Biochemist: The target is an HTH marR-type domain-containing protein from Bacteroidota.

Target sequence: MRLKYVEEVRAFSRFYTVFSGILNKHFLKSKYTLVETRVMHSAYIKDGVMPSEIVTILNIDKSYLSRILTSLEKRKVIEKIESKKDGRSVNIRITNFGRHEFEKLTKASNKEVEGLLVNLTDAECERLVKKMHEIKELLEASRSAQPVRSLKQR

Starting binder: DDEELYEQEVKYRVRQLLNFVNDVDFLIELVQKAADEADGEDADFYRKMLNVLKEIKEKREEEEEEQ

In silico complex, binder last:
């Protein structure tokens, strides 16, 4: 029976939930929520990103995203531009102000991650990253082999 | 509306936590601790998350009893 493996994987997940700080309502003590920063990231890396792409990437409700986009637009972080595909949809562009805000968040995030690694040598950091990559590969291989019965499918 | 956005954020955060660690009892304990330590608006946010988690737990217990 594979119960011991299940328990060890769950114990790691519980550990990482606390370690990662994902529970914090405000990302890095900023005026942005975690989901808002993820939306900003999507627009930062792709000018004119479609809302449908963001829905897929973040796995969030369309109505929730629409409210986030409206809020970010009111704060001048993003702007909506008309889709060339048709006149009924819009694409998302991050503003110069929004880019500046996101870059500040990125710097703060990098500093926090550096703090998590402060007691590791460079060799230990290299080992950590390698092990994390191996974990990712194993889990991705397992997920791609499963037929659909889950709420979360490829 | 700001109130609807707040409620959607609560549900989104609970869903994200459950996707990452699907252990509702652990999350209830963790979020309860966060609610107890927070003040004001943050405490309210965590309490709303706690309510959502408790509802999910109750629904899961009902499904187990129906087998």
């Amino acid at each position: 029976m594979r119960l011991k493996y299940v328990e060890e994987v769950r114990a790691f997940s519980r550990f990482y939930t606390v370690f990662s700080g994902i529970l914090n309502k405000h990302f890095l003590k900023s005026k942005y929520t975690l989901v808002e920063t993820r939306v900003m990231h999507s627009a930062y890396i792709k000018d004119g990103v479609m809302p449908s792409e963001i829905v897929t990437i973040l796995n969030i409700d369309k109505s929730y995203l629409s409210r986030i986009l409206t809020s970010l637009e009111k704060r001048k972080v993003i702007e909506k531009i008309e889709s060339k595909k048709d006149g009924r949809s819009v694409n998302i562009r991050i503003t110069n102000f929004g880019r500046h805000e996101f870059e500040k968040l990125t710097k703060a995030s990098n500093k926090e991650v550096e703090g998590l690694l402060v007691n590791l040598t460079d060799a230990e950091c290299e080992r950590l990253v390698k092990k994390m990559h191996e974990i990712k590969e194993l889990l991705e291989a397992s997920r791609s082999a499963q037929p659909v019965r889950s709420l979360k499918q490829r | 509306d700001d109130e609807e956005l707040y409620e959607q954020e609560v549900k989104y955060r609970v869903r994200q936590l459950l996707n990452f660690v699907n252990d509702v009892d652990f999350l209830i304990e963790l979020v309860q601790k966060a609610a107890d330590e927070a003040d004001g608006e943050d405490a309210d946010f965590y309490r709303k998350m706690l309510n959502v988690l408790k509802e999910i737990k109750e629904k899961r217990e009902e499904e187990e009893e129906e087998q």

Structural biologist: All the structures and binding outcomes here are computed, not measured.

Biochemist: What affinity change is expected from R15S+F20L+L30I in the binder?

Structural biologist: None to speak of, so the starting design remains the current lead. S15 gives up arginine's hydrogen bond to the backbone of target N59. L20 keeps target Y16 and T17 and adds I22, while I30 still meets target L23. Those hydrophobic swaps look conservative, though gains and losses could cancel.

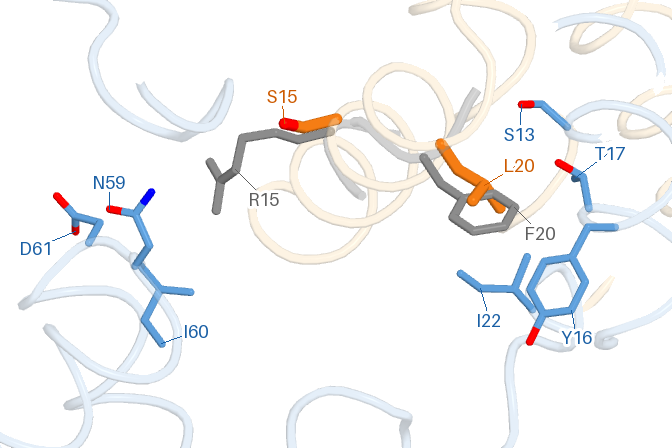
F20L and R15S near target Y16, T17, I22 and N59, with old side chains gray, new ones orange and target residues blue. The close-ups each come from a single predicted structure, whose polar contacts are dashed; the text counts only contacts that most of the models share.

Biochemist: Would F45H bind better or worse than the current lead?

Structural biologist: Better, by prediction, and it carries forward. This helix 3 position trades target K25 for L28, perhaps because the smaller, more polar ring fits better there. Binder E9 also gains a hydrogen bond to the backbone of target L34, so the benefit may not be purely local.

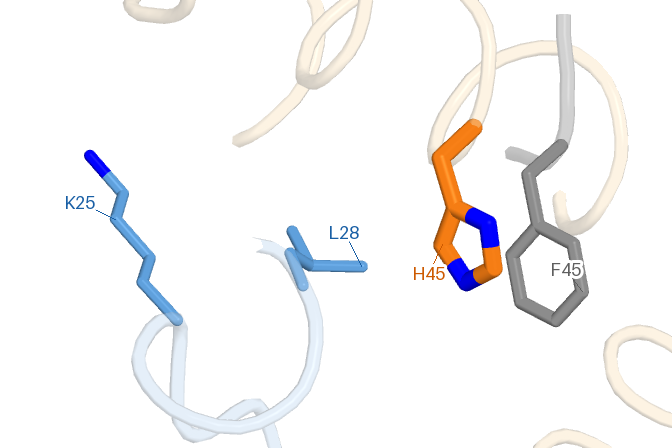
F45H with target K25 and L28.

Biochemist: How would binding shift with Q8T+R15Q+F20Y?

Structural biologist: It would likely weaken sharply, and no reliable binding arrangement emerges. In the current lead, Q8 rests on target Y64, R15 bonds to target N59, and F20 lies against target S13, Y16 and T17. Tyrosine's added hydroxyl might fit poorly, but no mutation can be singled out.

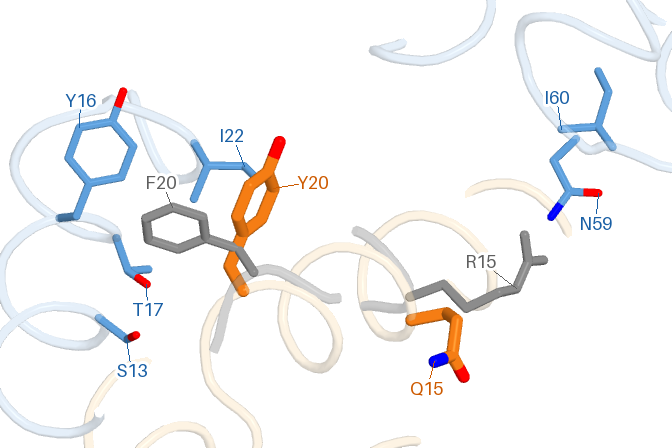
F20Y and R15Q near target S13, Y16, T17 and N59.

Biochemist: If built, would E4L+E9D+Y46H beat the current lead?

Structural biologist: Probably not; they'd be even, so it isn't kept. L4 still touches target R67 but cannot form glutamate's salt bridge. H46 loses tyrosine's hydrogen bond to target L23. The shorter D9 loses its bond to target T33 but binds the backbone of both L34 and V35, which may compensate.

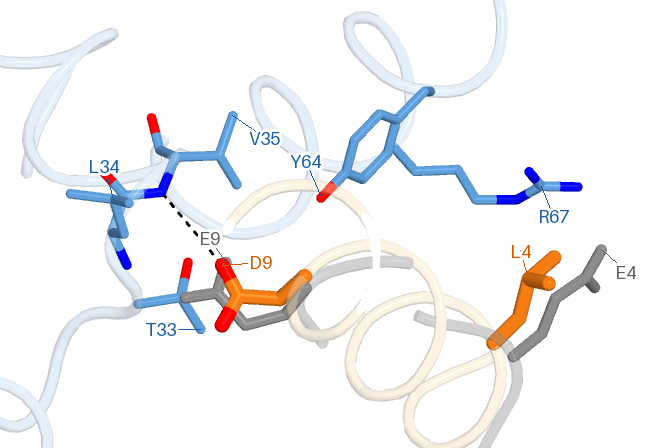
E9D and E4L with target T33, L34, V35, Y64 and R67.

Biochemist: What is the expected affinity change for L5I+Q8G+A34R?

Structural biologist: An increase, making this the current lead. In helix 1, I5 keeps target I68 and bonds to Y64 through its own backbone, while G8 only grazes that tyrosine. Removing the glutamine may let the helix settle closer. In helix 2, R34 rests against target L23, which alanine hardly reached. The mutations share the credit.

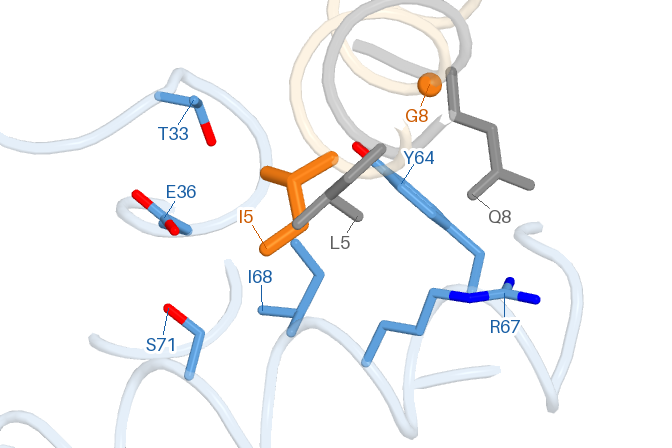
L5I and Q8G near target Y64, R67 and I68.

Biochemist: Would G8Y+Y12A+L17M bind better or worse?

Structural biologist: Far worse in the prediction, with no dependable placement of the binder. Alanine removes the ring that sat among target L34, V35, R38 and I60, and Y8 adds bulk beside target Y64. Either could be costly, as could replacing L17, which lay against target I22 and L23.

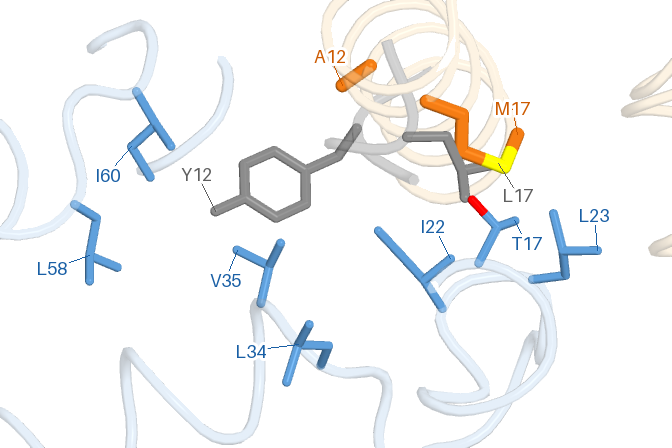
Y12A and L17M near target I22, L23, L34, V35 and I60.

Biochemist: How would binding shift with L30E+D42E+N51D?

Structural biologist: It would probably strengthen, and this becomes the current lead. E30 keeps target V18 but leaves L23, E42 lets go of target K25 and L28, and position 51 has no lasting contact either way. Binder F26 picks up target V18, but the contacts don't really explain the gain.

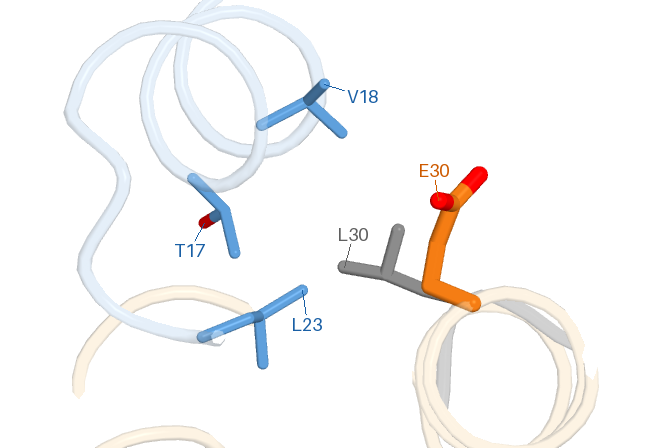
L30E with target T17, V18 and L23.

Biochemist: Would R13V+N19P+R34N outdo the current lead?

Structural biologist: Probably not; it would fall far short, with no convincing complex predicted. R13 had bonded to the backbone of target I22, N19 touched target Q153, and R34 met target L23. Valine cannot make that side-chain bond, and proline may distort the end of helix 1, but the causes are entangled.

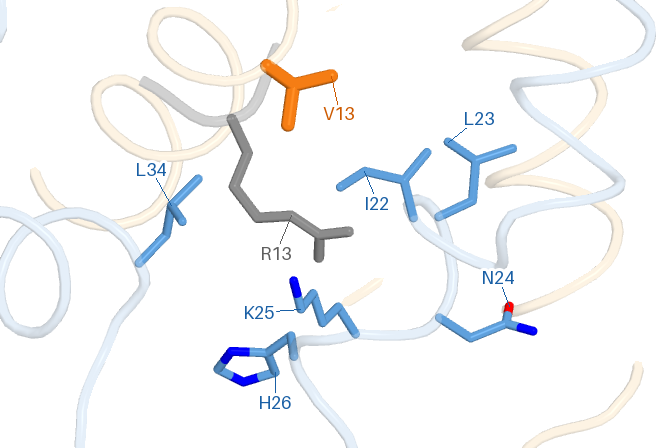
R13V, laid onto the earlier design's pose, near target I22, L23 and N24.

Biochemist: What affinity change is expected from E9N?

Structural biologist: Essentially none, so E9 stays. Asparagine loses the hydrogen bond to target T33 but keeps those to the backbone of L34 and V35. This suggests the site needs a well-placed acceptor more than a negative charge.

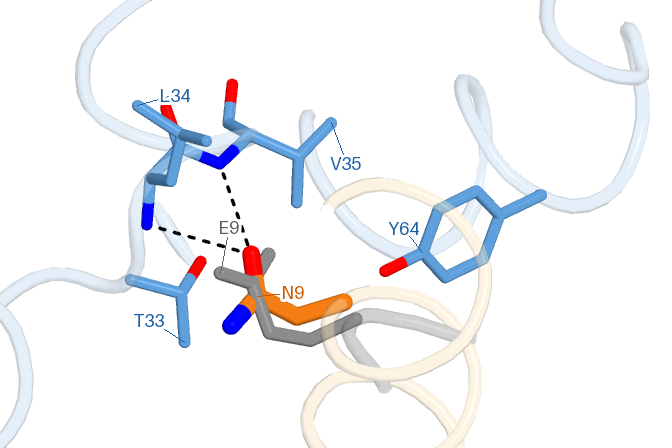
E9N with target T33, L34, V35 and Y64.

Biochemist: Would I5L+E9Q+V21T bind better or worse?

Structural biologist: Worse, as modelled. L5 retains isoleucine's contacts, and T21, in the loop, trades target R14 for T17. Q9 loses the hydrogen bonds to target T33 and the L34 and V35 backbone. Since aspartate and asparagine both kept those backbone bonds, their loss is a plausible cause, though it isn't isolated.

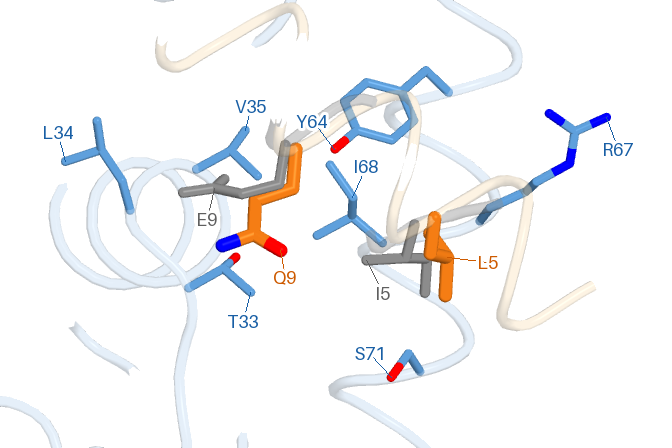
I5L and E9Q near target T33, L34, V35, Y64, R67 and I68.

Biochemist: How would binding shift with Y12W?

Structural biologist: It would likely weaken. Tryptophan still lies against target L34, V35 and I60, and finds the backbone of L58, but loses tyrosine's packing and hydrogen bond with R38. The site seems to prefer the smaller ring with its hydroxyl.

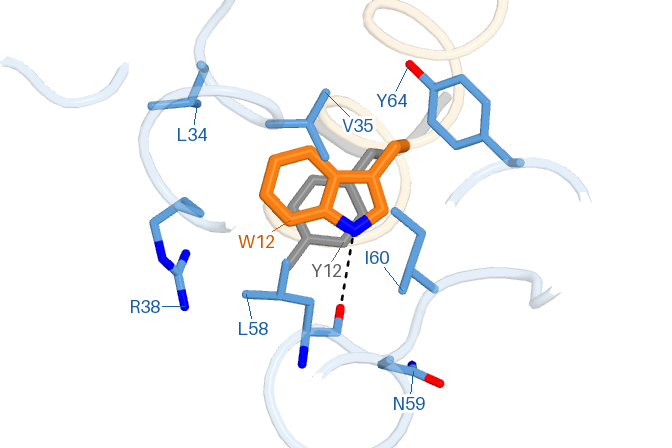
Y12W with target L34, V35, R38, L58 and I60.

Biochemist: If built, would D1S beat the current lead?

Structural biologist: Probably not; they'd be level, and D1 stays. Aspartate has no persistent contact and serine merely brushes target R67, so the binder's tip seems to contribute little.

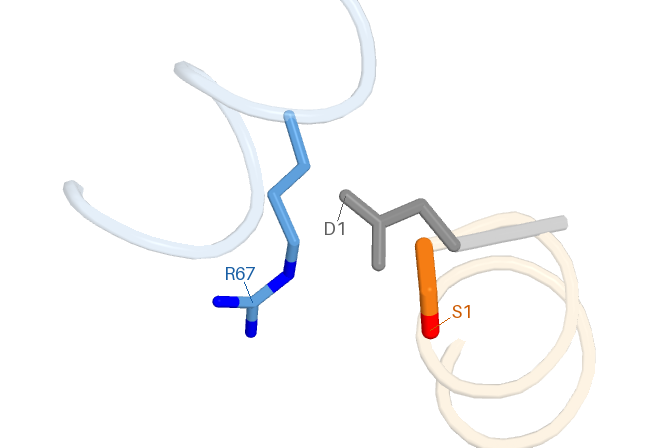
D1S with target R67.

Biochemist: What is the expected affinity change for E9R?

Structural biologist: A large decrease. Arginine forms a salt bridge with target E36, but comes near the positive R75 and loses the hydrogen bonds to T33, L34 and V35. The binder shifts, and its I5 loses target Y64 and I68. A long, positive donor apparently cannot replace an acceptor here.

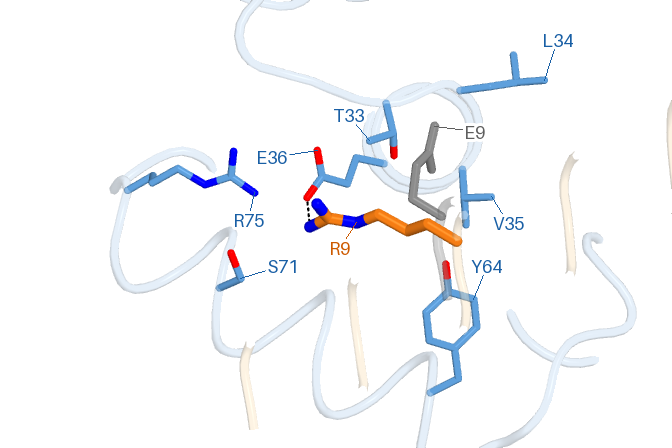
E9R near target T33, L34, V35, E36 and R75.

Biochemist: Would V21G+K54R bind better or worse?

Structural biologist: Better, by prediction, so it becomes the current lead. Valine's packing on target S13 and R14 gives way to a hydrogen bond from the glycine backbone to target R10. Binder F20 and N22 gain bonds to target S13 and T17, respectively. Position 54 makes no lasting contact, so a more flexible loop is the likelier, though unproven, explanation.

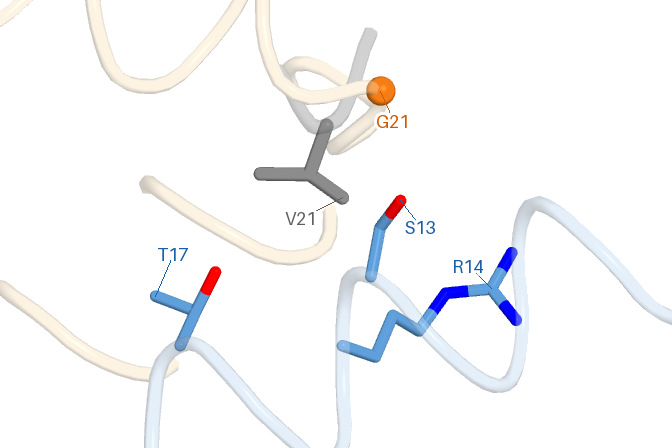
V21G with target S13, R14 and T17.

Biochemist: How would binding shift with I5M+R15I+G21E?

Structural biologist: It would likely weaken greatly. M5 loses the backbone bond to target Y64, and I15 drops arginine's bonds to the target L58 and N59 backbone. E21 bonds to target S13 instead of R10, while binder N22 loses target T17. R15 was replaced earlier without net cost, so the loop or position 5 may matter more.

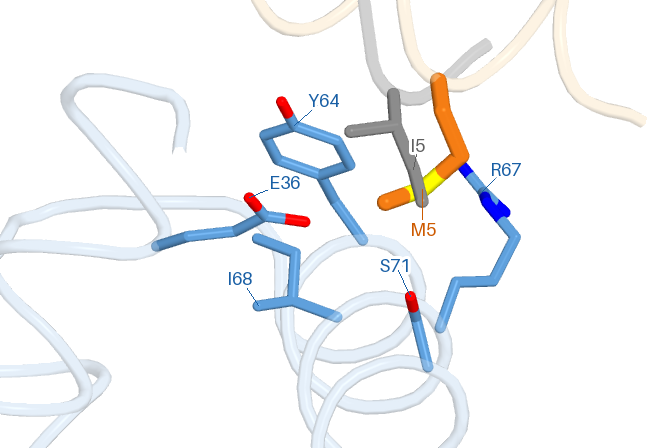
I5M near target Y64, R67 and I68.

Biochemist: Would Y12L+F20L+F26E outdo the current lead?

Structural biologist: Probably not; it would fall far short, with no trustworthy predicted placement. Y12's bond to target R38 is impossible for leucine, and the rings against target S13 and Y16 (F20) and R14 (F26) disappear. F20L was tolerated in an earlier combination, which points tentatively to the other mutations.

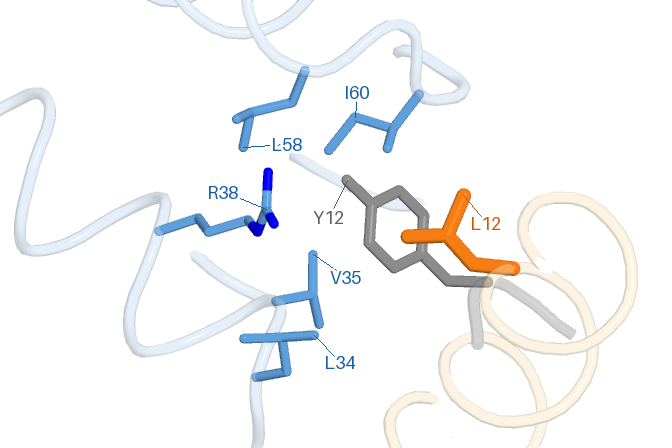
Y12L with target L34, V35, R38, L58 and I60.

Biochemist: What affinity change is expected from R13F+N22T+Y46M?

Structural biologist: A decrease. F13 moves from target F27 to I22. T22 touches target S13 and R14 but loses the bond to T17, and M46 lacks tyrosine's bond to the backbone of target L23. Binder R15 also loses its backbone partners. Packing may not make up for those polar losses.

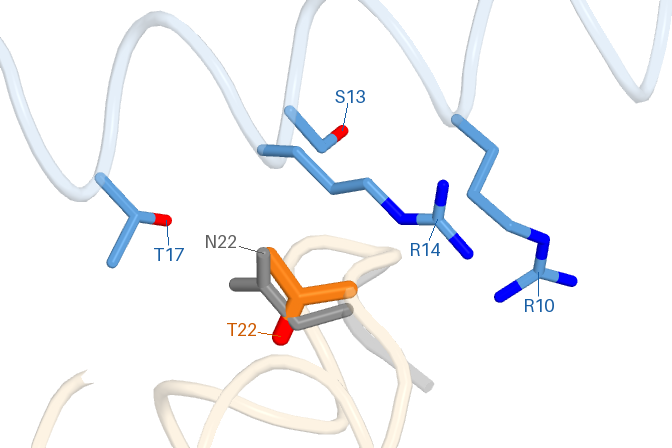
N22T with target R10, S13, R14 and T17.

Biochemist: Which design comes out best overall?

Structural biologist: The one carrying L5I+Q8G+V21G+L30E+A34R+D42E+F45H+N51D+K54R, predicted to bind far better than the start, with a confidently modelled interface.

Final binder: DDEEIYEGEVKYRVRQLLNFGNDVDFLIEEVQKRADEADGEEADHYRKMLDVLREIKEKREEEEEEQ

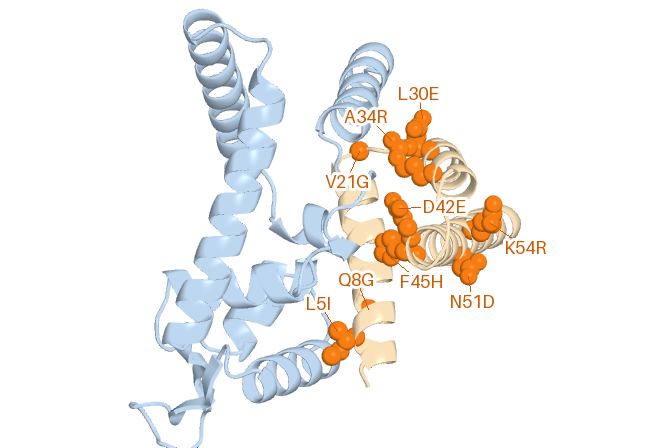
The final complex, with the target pale blue, the binder pale orange and side chains that differ from the start as orange spheres.

Biochemist: What does this target want from a binder?

Structural biologist: The clearest preferences come from single mutations. The predictions favor an acceptor at binder position 9, glutamate or asparagine, facing the target L34 and V35 backbone. They favor tyrosine at 12, against target L34, V35 and I60 and bonded to R38, and histidine over phenylalanine at 45, beside target L28.

From combinations, and so less certainly, they favor isoleucine at 5 against target I68, glycine at 8 beside target Y64, and glycine at 21 with asparagine at 22, bonding to target R10 and T17. A hydrophobic residue at 20 covers target Y16, binder D23 and F26 engage target R14, and binder L17, R34 and Y46 surround target L23.

They argue against arginine at 9 and tryptophan at 12 and, more tentatively, against glutamine at 9, a nonaromatic residue at 12 or proline at 19.